The binder covers a patch of helices and neighbouring loops on 1-(5-phosphoribosyl)-5-[(5-phosphoribosylamino)methylideneamino] imidazole-4-carboxamide isomerase, a histidine biosynthesis enzyme from Sulfobacillus. The binder is a nanobody, and its residues are numbered sequentially along the chain, not by an antibody scheme. All structures and binding effects here come from computation, not experiment.

Target sequence: MAALEVWPALDLLAGQVVRLTQGDYDRETRYADDPVALLETRLHCMPPRIHLIDLDGARRGEFTAWSVLQRLAVMGVRVEAGGGFRTMGAIDRALAHGAERVILGTRLLSDAHFAQAALRHFGASRLVASLDVRHGRAQVQGWLEEGADALDTWDTLWQVGYRLVNVTDISGDGTLRGLDEHFWQPWTKVPGNVGAGGGIASPDDLRRLESWGIPRAVVGKAWLEGQIDLKEVIPC

Starting nanobody: QVQLVESGGGLVQAEGSLRLSCLVSGDISNVISMGWYRQAPGKQREFVARIFWDDYKTYADSVRGRFTISKDNSKKTLYLQMGSLQPEDTAVYYCRLRQDPIYWGQGTQVTVSS

Here is the predicted structure of the unmutated complex.
């Protein structure tokens, strides 16, 4: 059985580690002032993988967490970085600073020319499409009006050449309510490398994802609040 | 090489029913899913229902409970049973087959009068 890759999430707002409940900036929880120090405190070694999201960068349209990215990369952490990657230059800079992959959301979903150009310049293994999904619909900004089917959105990106996708169940994100099996069933049937996020609350949820054949889990609130002990699910 | 031909559209009174058919020709041995989509005048095409190769079904919230997607592999035909039809269901309905590449039918008009 293929091993599930666990990617602990660090969402940054004003340099601090936070989580937003269901993506709502008015419902933030703060966990630490320094994301690297938090990891060092929680683990006797650095985790092999980190999902790094710059929430300021996402709102501004320009990634800002360069210092954190570089610190993690120097420590040998595989980083996928997101939040405000809307130009080829920003993507190139993140990869040069040691990011393994760059997470693309808004610009990717709104601009087919950009989506194709990014693949040509950087290759599919360095780019992760990010889909925030509610009621089976991708929360898109510019491709389609609200209500675009999320599976159709991934079909389009797959046809273009994307191979990595992070899918977030928004209704479960930041809630610790556990995985919604009805939400995830269709995602077990699509091509590509799916990263599942939203509602992951326990090691049992990780075992369920693995049993379904989903290759990656993005874990936020559950590791930050201790329902999942990273030392038990990520070998150092 | 794959062709999709929809049929079964027409004019129906509110609260009525229709059954759409989509006849598939060509090789579908690699199909991932088939589905129904619709486009009302002045609106973008939207998802209605999807059936995967293993018969798992998904529906748009607006049609859940009223529409049923099904297929008959021996006849190479996809169906959409539409019940409790309302004027807002008026649209051109398209059949879609998802494999590489994606195929679309030409559409069939459904008009629901009040």
């Amino acid at each position: 059985m293929a091993a599930l890759e666990v990617w602990p999430a660090l969402d940054l707002l004003a340099g601090q580690v936070v989580r937003l409940t269901q993506g709502d900036y008015d419902r933030e929880t703060r966990y630490a002032d320094d994301p690297v120090a938090l990891l060092e405190t929680r683990l006797h070694c650095m985790p092999p993988r980190i999902h790094l999201i710059d929430l300021d960068g996402a709102r501004r349209g320009e990634f800002t967490a360069w210092s954190v990215l570089q610190r993690l990369a120097v420590m040998g952490v595989r980083v996928e970085a997101g939040g405000g990657f809307r130009t080829m230059g920003a993507i190139d800079r993140a990869l040069a600073h040691g990011a393994e992959r760059v997470i693309l959301g808004t610009r990717l979903l709104s601009d087919a020319h950009f989506a194709q150009a990014a693949l040509r310049h950087f290759g599919a293994s360095r780019l992760v499409a990010s889909l925030d999904v509610r009621h089976g619909r991708a929360q898109v900004q510019g491709w389609l009006e609200e209500g675009a089917d999320a599976l159709d959105t991934w079909d389009t990106l797959w046809q273009v050449g994307y191979r990595l996708v992070n899918v977030t169940d928004i209704s479960g994100d930041g809630t610790l309510r556990g995985l919604d099996e009805h939400f995830w069933q269709p995602w077990t049937k699509v091509p590509g490398n799916v990263g599942a996020g939203g509602g992951i609350a326990s090691p049992d949820d990780l075992r369920r994802l693995e049993s379904w054949g989903i290759p990656r889990a993005v874990v936020g609130k559950a590791w930050l609040e201790g329902q999942i002990d990273l030392k038990e699910v990520i070998p150092c | 090489q794959v062709q999709l031909v929809e049929s079964g559209g027409g004019l129906v009174q509110a609260e009525g029913s229709l059954r759409l058919s989509c006849l598939v020709s060509g090789d579908i041995s690699n199909v991932i899913s088939m589905g129904w989509y619709r486009q009302a005048p002045g609106k973008q095409r939207e998802f209605v229902a999807r059936i995967f190769w293993d018969d798992y079904k998904t529906y748009a919230d607006s049609v859940r409970g009223r529409f049923t997607i099904s297929k008959d592999n021996s006849k190479k035909t996809l169906y959409l049973q539409m019940g409790s039809l309302q004027p807002e269901d008026t649209a051109v309905y398209y059949c879609r087959l998802r494999q590489d590449p994606i195929y679309w039918g030409q559409g069939t008009q459904v008009t629901v009068s009040s």

One side of the patch is acidic, with the target's Asp149, Asp152 and Asp155 facing the nanobody's Arg50, Arg96 and Arg98. On the other, the nanobody's Phe52 and Tyr56 rest against the target's Pro186 and Lys189. Each variant is built on and compared with the template, the best design so far, beginning with the starting nanobody.

## Variant 1: positions 52 and 102

Changing phenylalanine 52 to tryptophan in CDR2 and isoleucine 102 to histidine in CDR3 gives a large predicted loss. In the template, Phe52 packs against the target's Pro186 and Lys189, and Ile102 against its Gln159. The variant has no reliable placement on the target. The larger ring may not fit, or histidine may be a poor substitute for an aliphatic contact, but the effects cannot be separated.

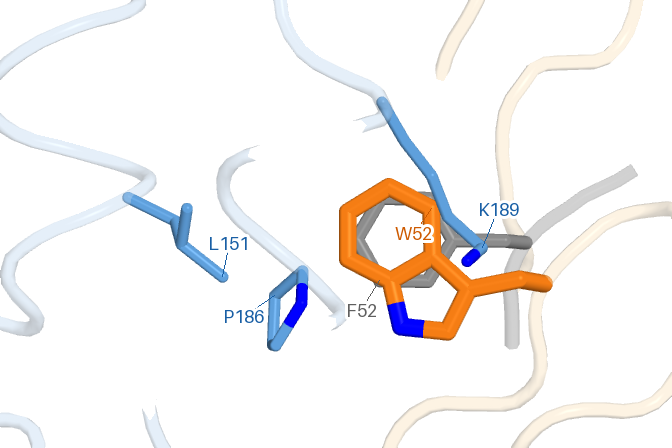
Phenylalanine 52 to tryptophan near Leu151, Pro186 and Lys189, with the old side chain gray, the new one orange and target residues blue. These views use one predicted model apiece and draw its polar contacts as dashes; the text goes by what most predictions agree on, which may be fewer bonds.

## Variant 2: position 50

Substituting arginine 50 to serine in CDR2 makes the modelled interaction much weaker. Arg50 forms salt bridges with the target's Asp149 and Asp152 and lies against Leu151. Serine is short and neutral, so it probably cannot replace any of this, and the model finds no convincing binding mode.

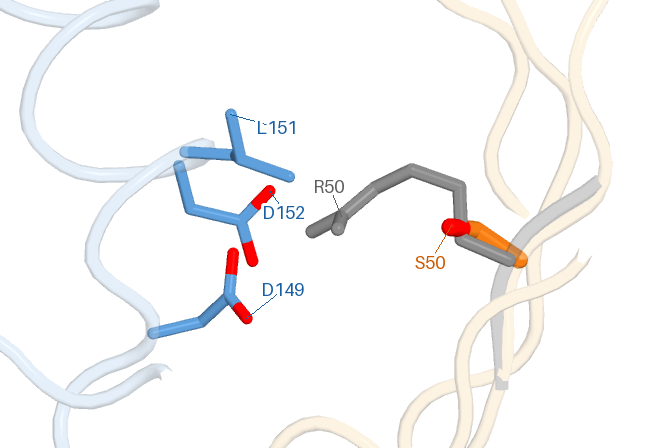
Arginine 50 to serine, overlaid on the template's pose, beside the target's Asp149, Leu151 and Asp152.

## Variant 3: position 33

In CDR1, serine 33 to tyrosine is predicted to improve binding greatly. Ser33 has no lasting contact with the target, whereas Tyr33 hydrogen-bonds to its Asp152 and Asp155. Both side chains carry a hydroxyl, but the ring presumably holds it far enough out to reach the carboxylates. The neighbouring Ile32 also settles against the target's Pro191. This variant becomes the template.

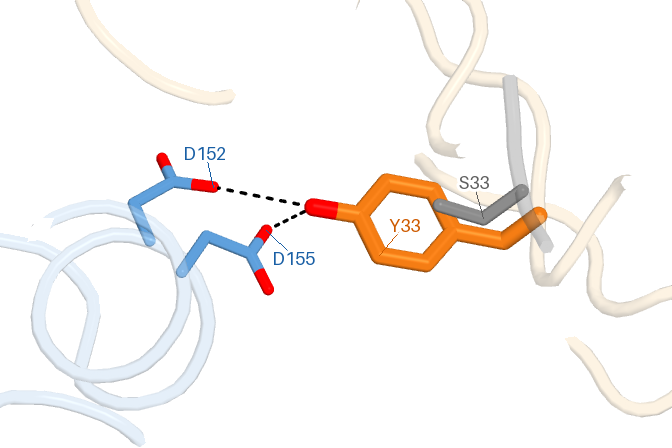
Serine 33 to tyrosine, shown with the target's Asp152 and Asp155.

## Variant 4: positions 33 and 98

With tyrosine 33 to glutamate and, in CDR3, arginine 98 to leucine, the nanobody is far less likely to bind, by the model. Tyr33 was hydrogen-bonded to the target's Asp152 and Asp155, and Arg98 was ion-paired with Asp155. No dependable complex emerges. Adding a negative charge and removing a positive one beside these aspartates are both plausible causes.

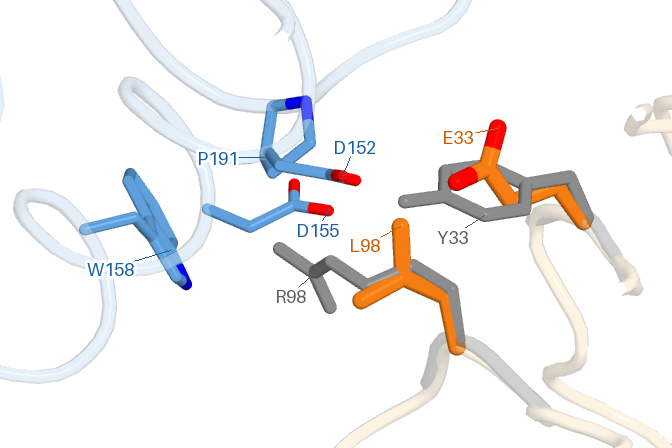
Tyrosine 33 to glutamate and arginine 98 to leucine, superimposed on the template's pose, near the target's Asp152, Asp155 and Trp158.

## Variant 5: position 50

Arginine 50 to lysine is expected to hurt badly. The positive charge remains, yet the model cannot place the variant with confidence, so charge alone seems insufficient. Arginine's broad guanidinium group can donate hydrogen bonds in several directions, and it may span the target's Asp149 and Asp152 in a way that lysine's compact amine cannot.

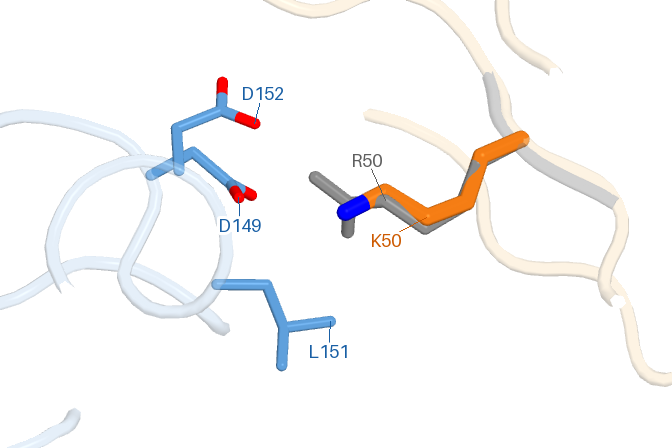
Arginine 50 to lysine, laid over the template's pose, with the target's Asp149, Leu151 and Asp152.

## Variant 6: positions 53, 56 and 57

Together, tryptophan 53 to lysine, tyrosine 56 to phenylalanine and lysine 57 to threonine, all in CDR2, bring a predicted gain. Phe56 keeps the tyrosine's packing against the target's Gln185, Pro186 and Lys189 and adds His182, suggesting that the hydroxyl is dispensable. Thr57 grazes His182, where Lys57 had no stable contact, and position 53 makes no steady contact before or after. No substitution can be credited alone, and all three enter the template.

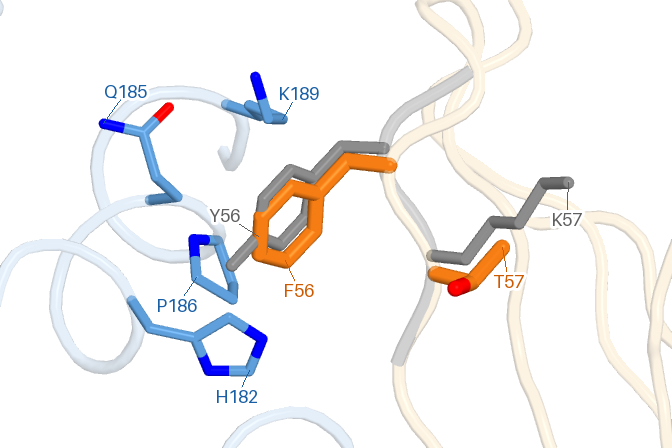
Tyrosine 56 to phenylalanine and lysine 57 to threonine, near the target's His182, Gln185, Pro186 and Lys189.

## Variant 7: positions 50, 56 and 58

Combining arginine 50 to tyrosine, phenylalanine 56 to tryptophan and threonine 58 to tyrosine in CDR2 is predicted to impair binding severely. The variant has no trustworthy pose. Losing Arg50's salt bridges could be enough, given the earlier results there. Crowding may also contribute, since bulkier side chains replace both the well-packed Phe56 and Thr58, which only brushes the target's Pro186.

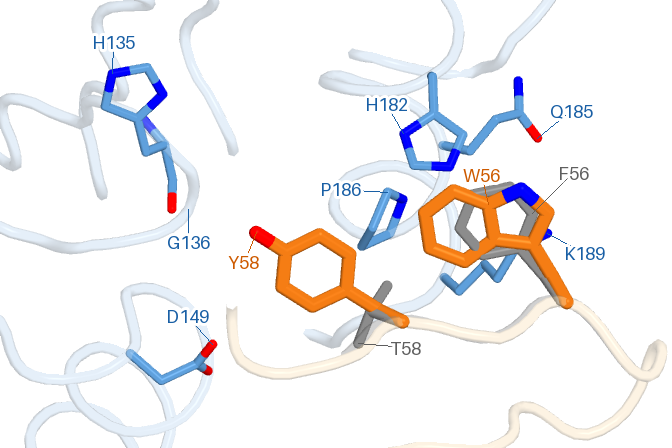
Phenylalanine 56 to tryptophan and threonine 58 to tyrosine, overlaid on the template's pose, near the target's His182, Gln185, Pro186 and Lys189.

## Variant 8: positions 56 and 100

When phenylalanine 56 to tryptophan is paired with aspartate 100 to asparagine in CDR3, the modelled interaction gets weaker. Trp56 still packs against the target's His182, Gln185 and Lys189 but loses Pro186. Asp100's hydrogen bond to Gln159 gives way to faint contact between Asn100 and the target's Trp158 and Gln159. Either loss could be responsible. Tyr33's hydrogen bond to Asp152, apparently unsteady in the current template, shows up here but does not compensate.

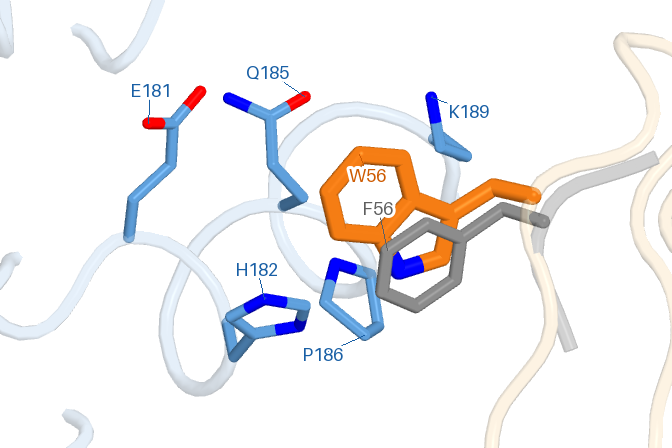
Phenylalanine 56 to tryptophan among the target's His182, Gln185, Pro186 and Lys189.

## Variant 9: positions 57 and 58

Threonine 57 to isoleucine with threonine 58 to arginine produces a large predicted loss. Ile57 gives up a marginal contact with the target's His182, but Arg58 hydrogen-bonds to that residue's side chain and backbone and packs against Pro186. The contacts do not explain the result, a reminder that extra hydrogen bonds need not make a better design.

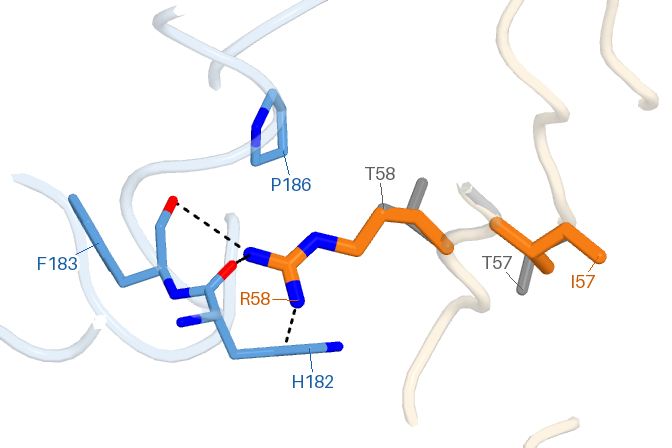
Threonine 57 to isoleucine and threonine 58 to arginine, beside the target's His182, Phe183 and Pro186.

## Variant 10: positions 50, 54 and 100

The substitutions arginine 50 to proline, aspartate 54 to alanine and aspartate 100 to glutamate leave the nanobody much less likely to bind, by the model. No credible complex is found. Proline cannot make Arg50's salt bridges and may distort the strand, while alanine removes the CDR2 salt bridge from Asp54 to the target's Lys189. Glutamate keeps position 100 acidic but lengthens it, and its own effect cannot be read here.

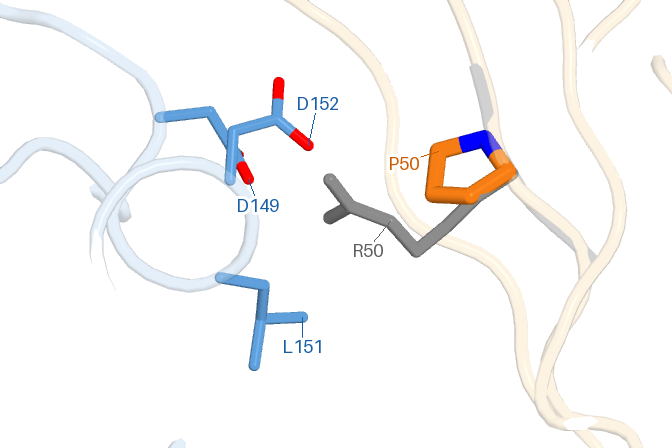
Arginine 50 to proline, superimposed on the template's pose, near the target's Asp149, Leu151 and Asp152.

## Variant 11: position 50

A large predicted loss follows from arginine 50 to tryptophan alone, and the pose again becomes uncertain. Tryptophan offers bulk that might cover the target's Leu151, but no charge for Asp149 and Asp152. Taken with serine and lysine, this suggests that the site needs arginine's charge and shape together.

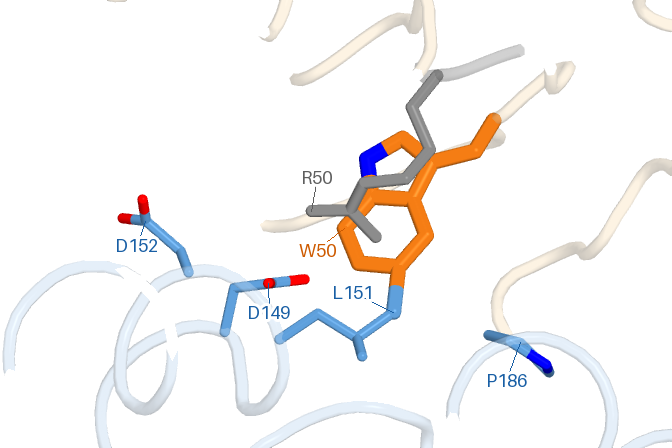
Arginine 50 to tryptophan, with the target's Asp149, Leu151, Asp152 and Pro186.

## Variant 12: positions 96 and 99

In CDR3, arginine 96 to lysine together with glutamine 99 to leucine is expected to help. Lys96 keeps the salt bridges to the target's Asp152 and Asp155, so this position accepts an exchange that position 50 does not. Neither Gln99 nor Leu99 holds a steady contact. Nearby, Tyr33 regains its hydrogen bond to Asp152 and Ile102 packs against Asp155, so the benefit may come from a better-seated loop. Both substitutions are carried into the template, their separate contributions unknown.

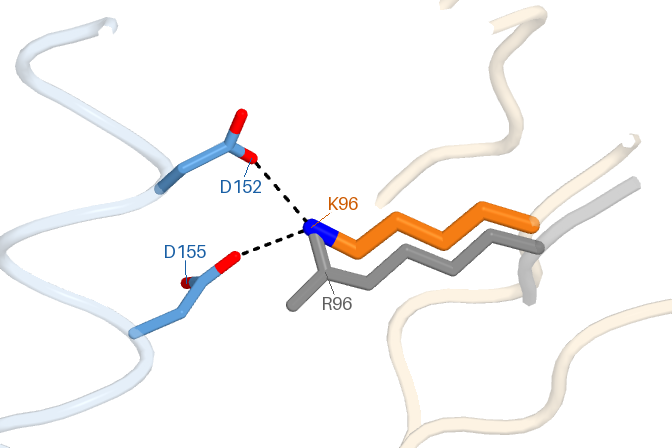
Arginine 96 to lysine, facing the target's Asp152 and Asp155.

## Variant 13: position 98

Arginine 98 to asparagine is predicted to impair binding. Arg98 packs against the target's Asp155 and forms a salt bridge with it, while the shorter, neutral Asn98 offers only a hydrogen bond. Leu99 gains a backbone hydrogen bond to Gln159, but the template's Ile32 packing on Val190 and its Asp100 hydrogen bond to Trp158 both disappear. Arginine's charge and reach probably help hold this edge of the interface.

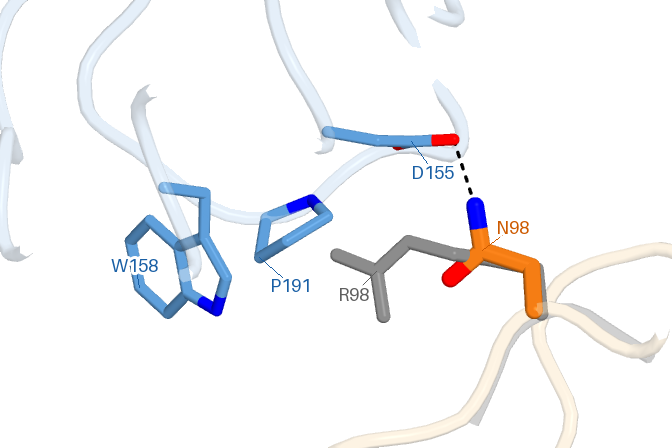
Arginine 98 to asparagine, near the target's Asp155, Trp158 and Pro191.

## Variant 14: position 58

Threonine 58 to glutamine leaves predicted binding essentially unchanged. Gln58 packs against the target's Pro186, which Thr58 only skims, but the closer contact brings no evident benefit. The template keeps threonine.

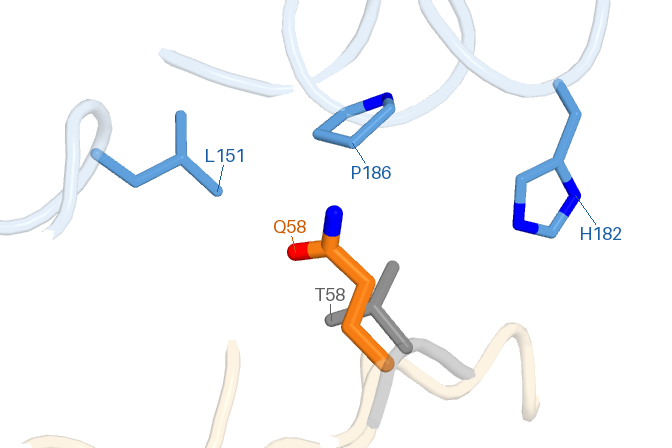
Threonine 58 to glutamine, beside the target's Leu151, His182 and Pro186.

## Variant 15: position 33

With tyrosine 33 to tryptophan, the modelled interaction gets weaker. Tyr33's hydrogen bonds to the target's Asp152 and Asp155 are reduced to a glancing contact with Asp152. Lys96 also loses its salt bridge to Asp155, Ile32 leaves Val190, and Asp100 no longer bonds to Trp158. An aromatic ring is apparently not enough: tryptophan lacks the hydroxyl, and its width may disturb its neighbours.

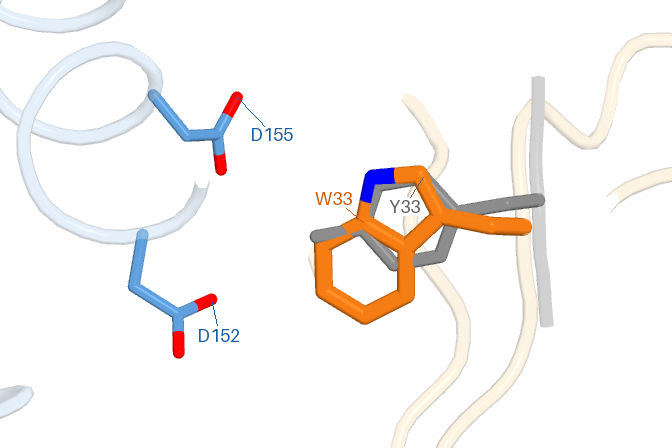
Tyrosine 33 to tryptophan, shown with the target's Asp152 and Asp155.

## What this target wants

The best design is variant 12, a large predicted gain over the start, with a confidently modelled interface. It carries the substitutions Tyr33, Lys53, Phe56, Thr57, Lys96 and Leu99.

Final nanobody: QVQLVESGGGLVQAEGSLRLSCLVSGDISNVIYMGWYRQAPGKQREFVARIFKDDFTTYADSVRGRFTISKDNSKKTLYLQMGSLQPEDTAVYYCKLRLDPIYWGQGTQVTVSS

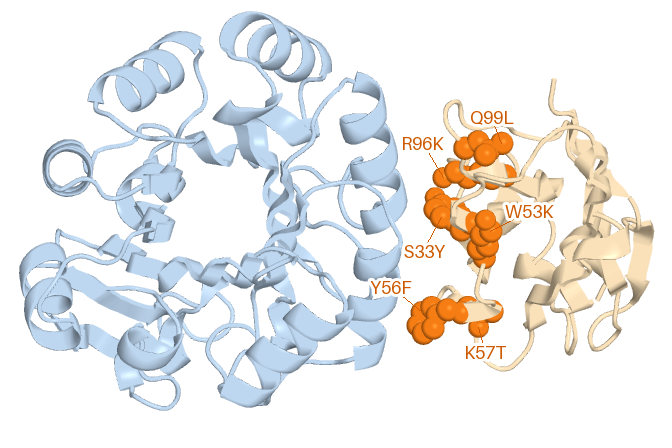
The whole final complex, with the target pale blue, the binder pale orange and side chains that differ from the start as orange spheres.

The predictions favor positive charges and hydrogen-bond donors facing the target's Asp149, Asp152 and Asp155. That means arginine at binder position 50, tyrosine at 33, arginine at 98, and lysine or arginine at 96. The framework's Tyr37 and Phe47 also contact these aspartates, though neither is varied here.

Around that centre, the favored design lays Phe52 and Phe56 against the target's Pro186 and Lys189, pairs Asp54 with Lys189, and rests Ile32 on Val190 and Pro191. Asp100 and Ile102 meet the helix bearing Trp158 and Gln159. Support for these choices is less direct, as none is tested alone.

The predictions argue against replacing Arg50, even with lysine, against neutralizing position 98, and against giving up Tyr33. Every variant with tryptophan at 33, 50, 52 or 56 also fares worse, although at 52 and 56 other substitutions may share the blame.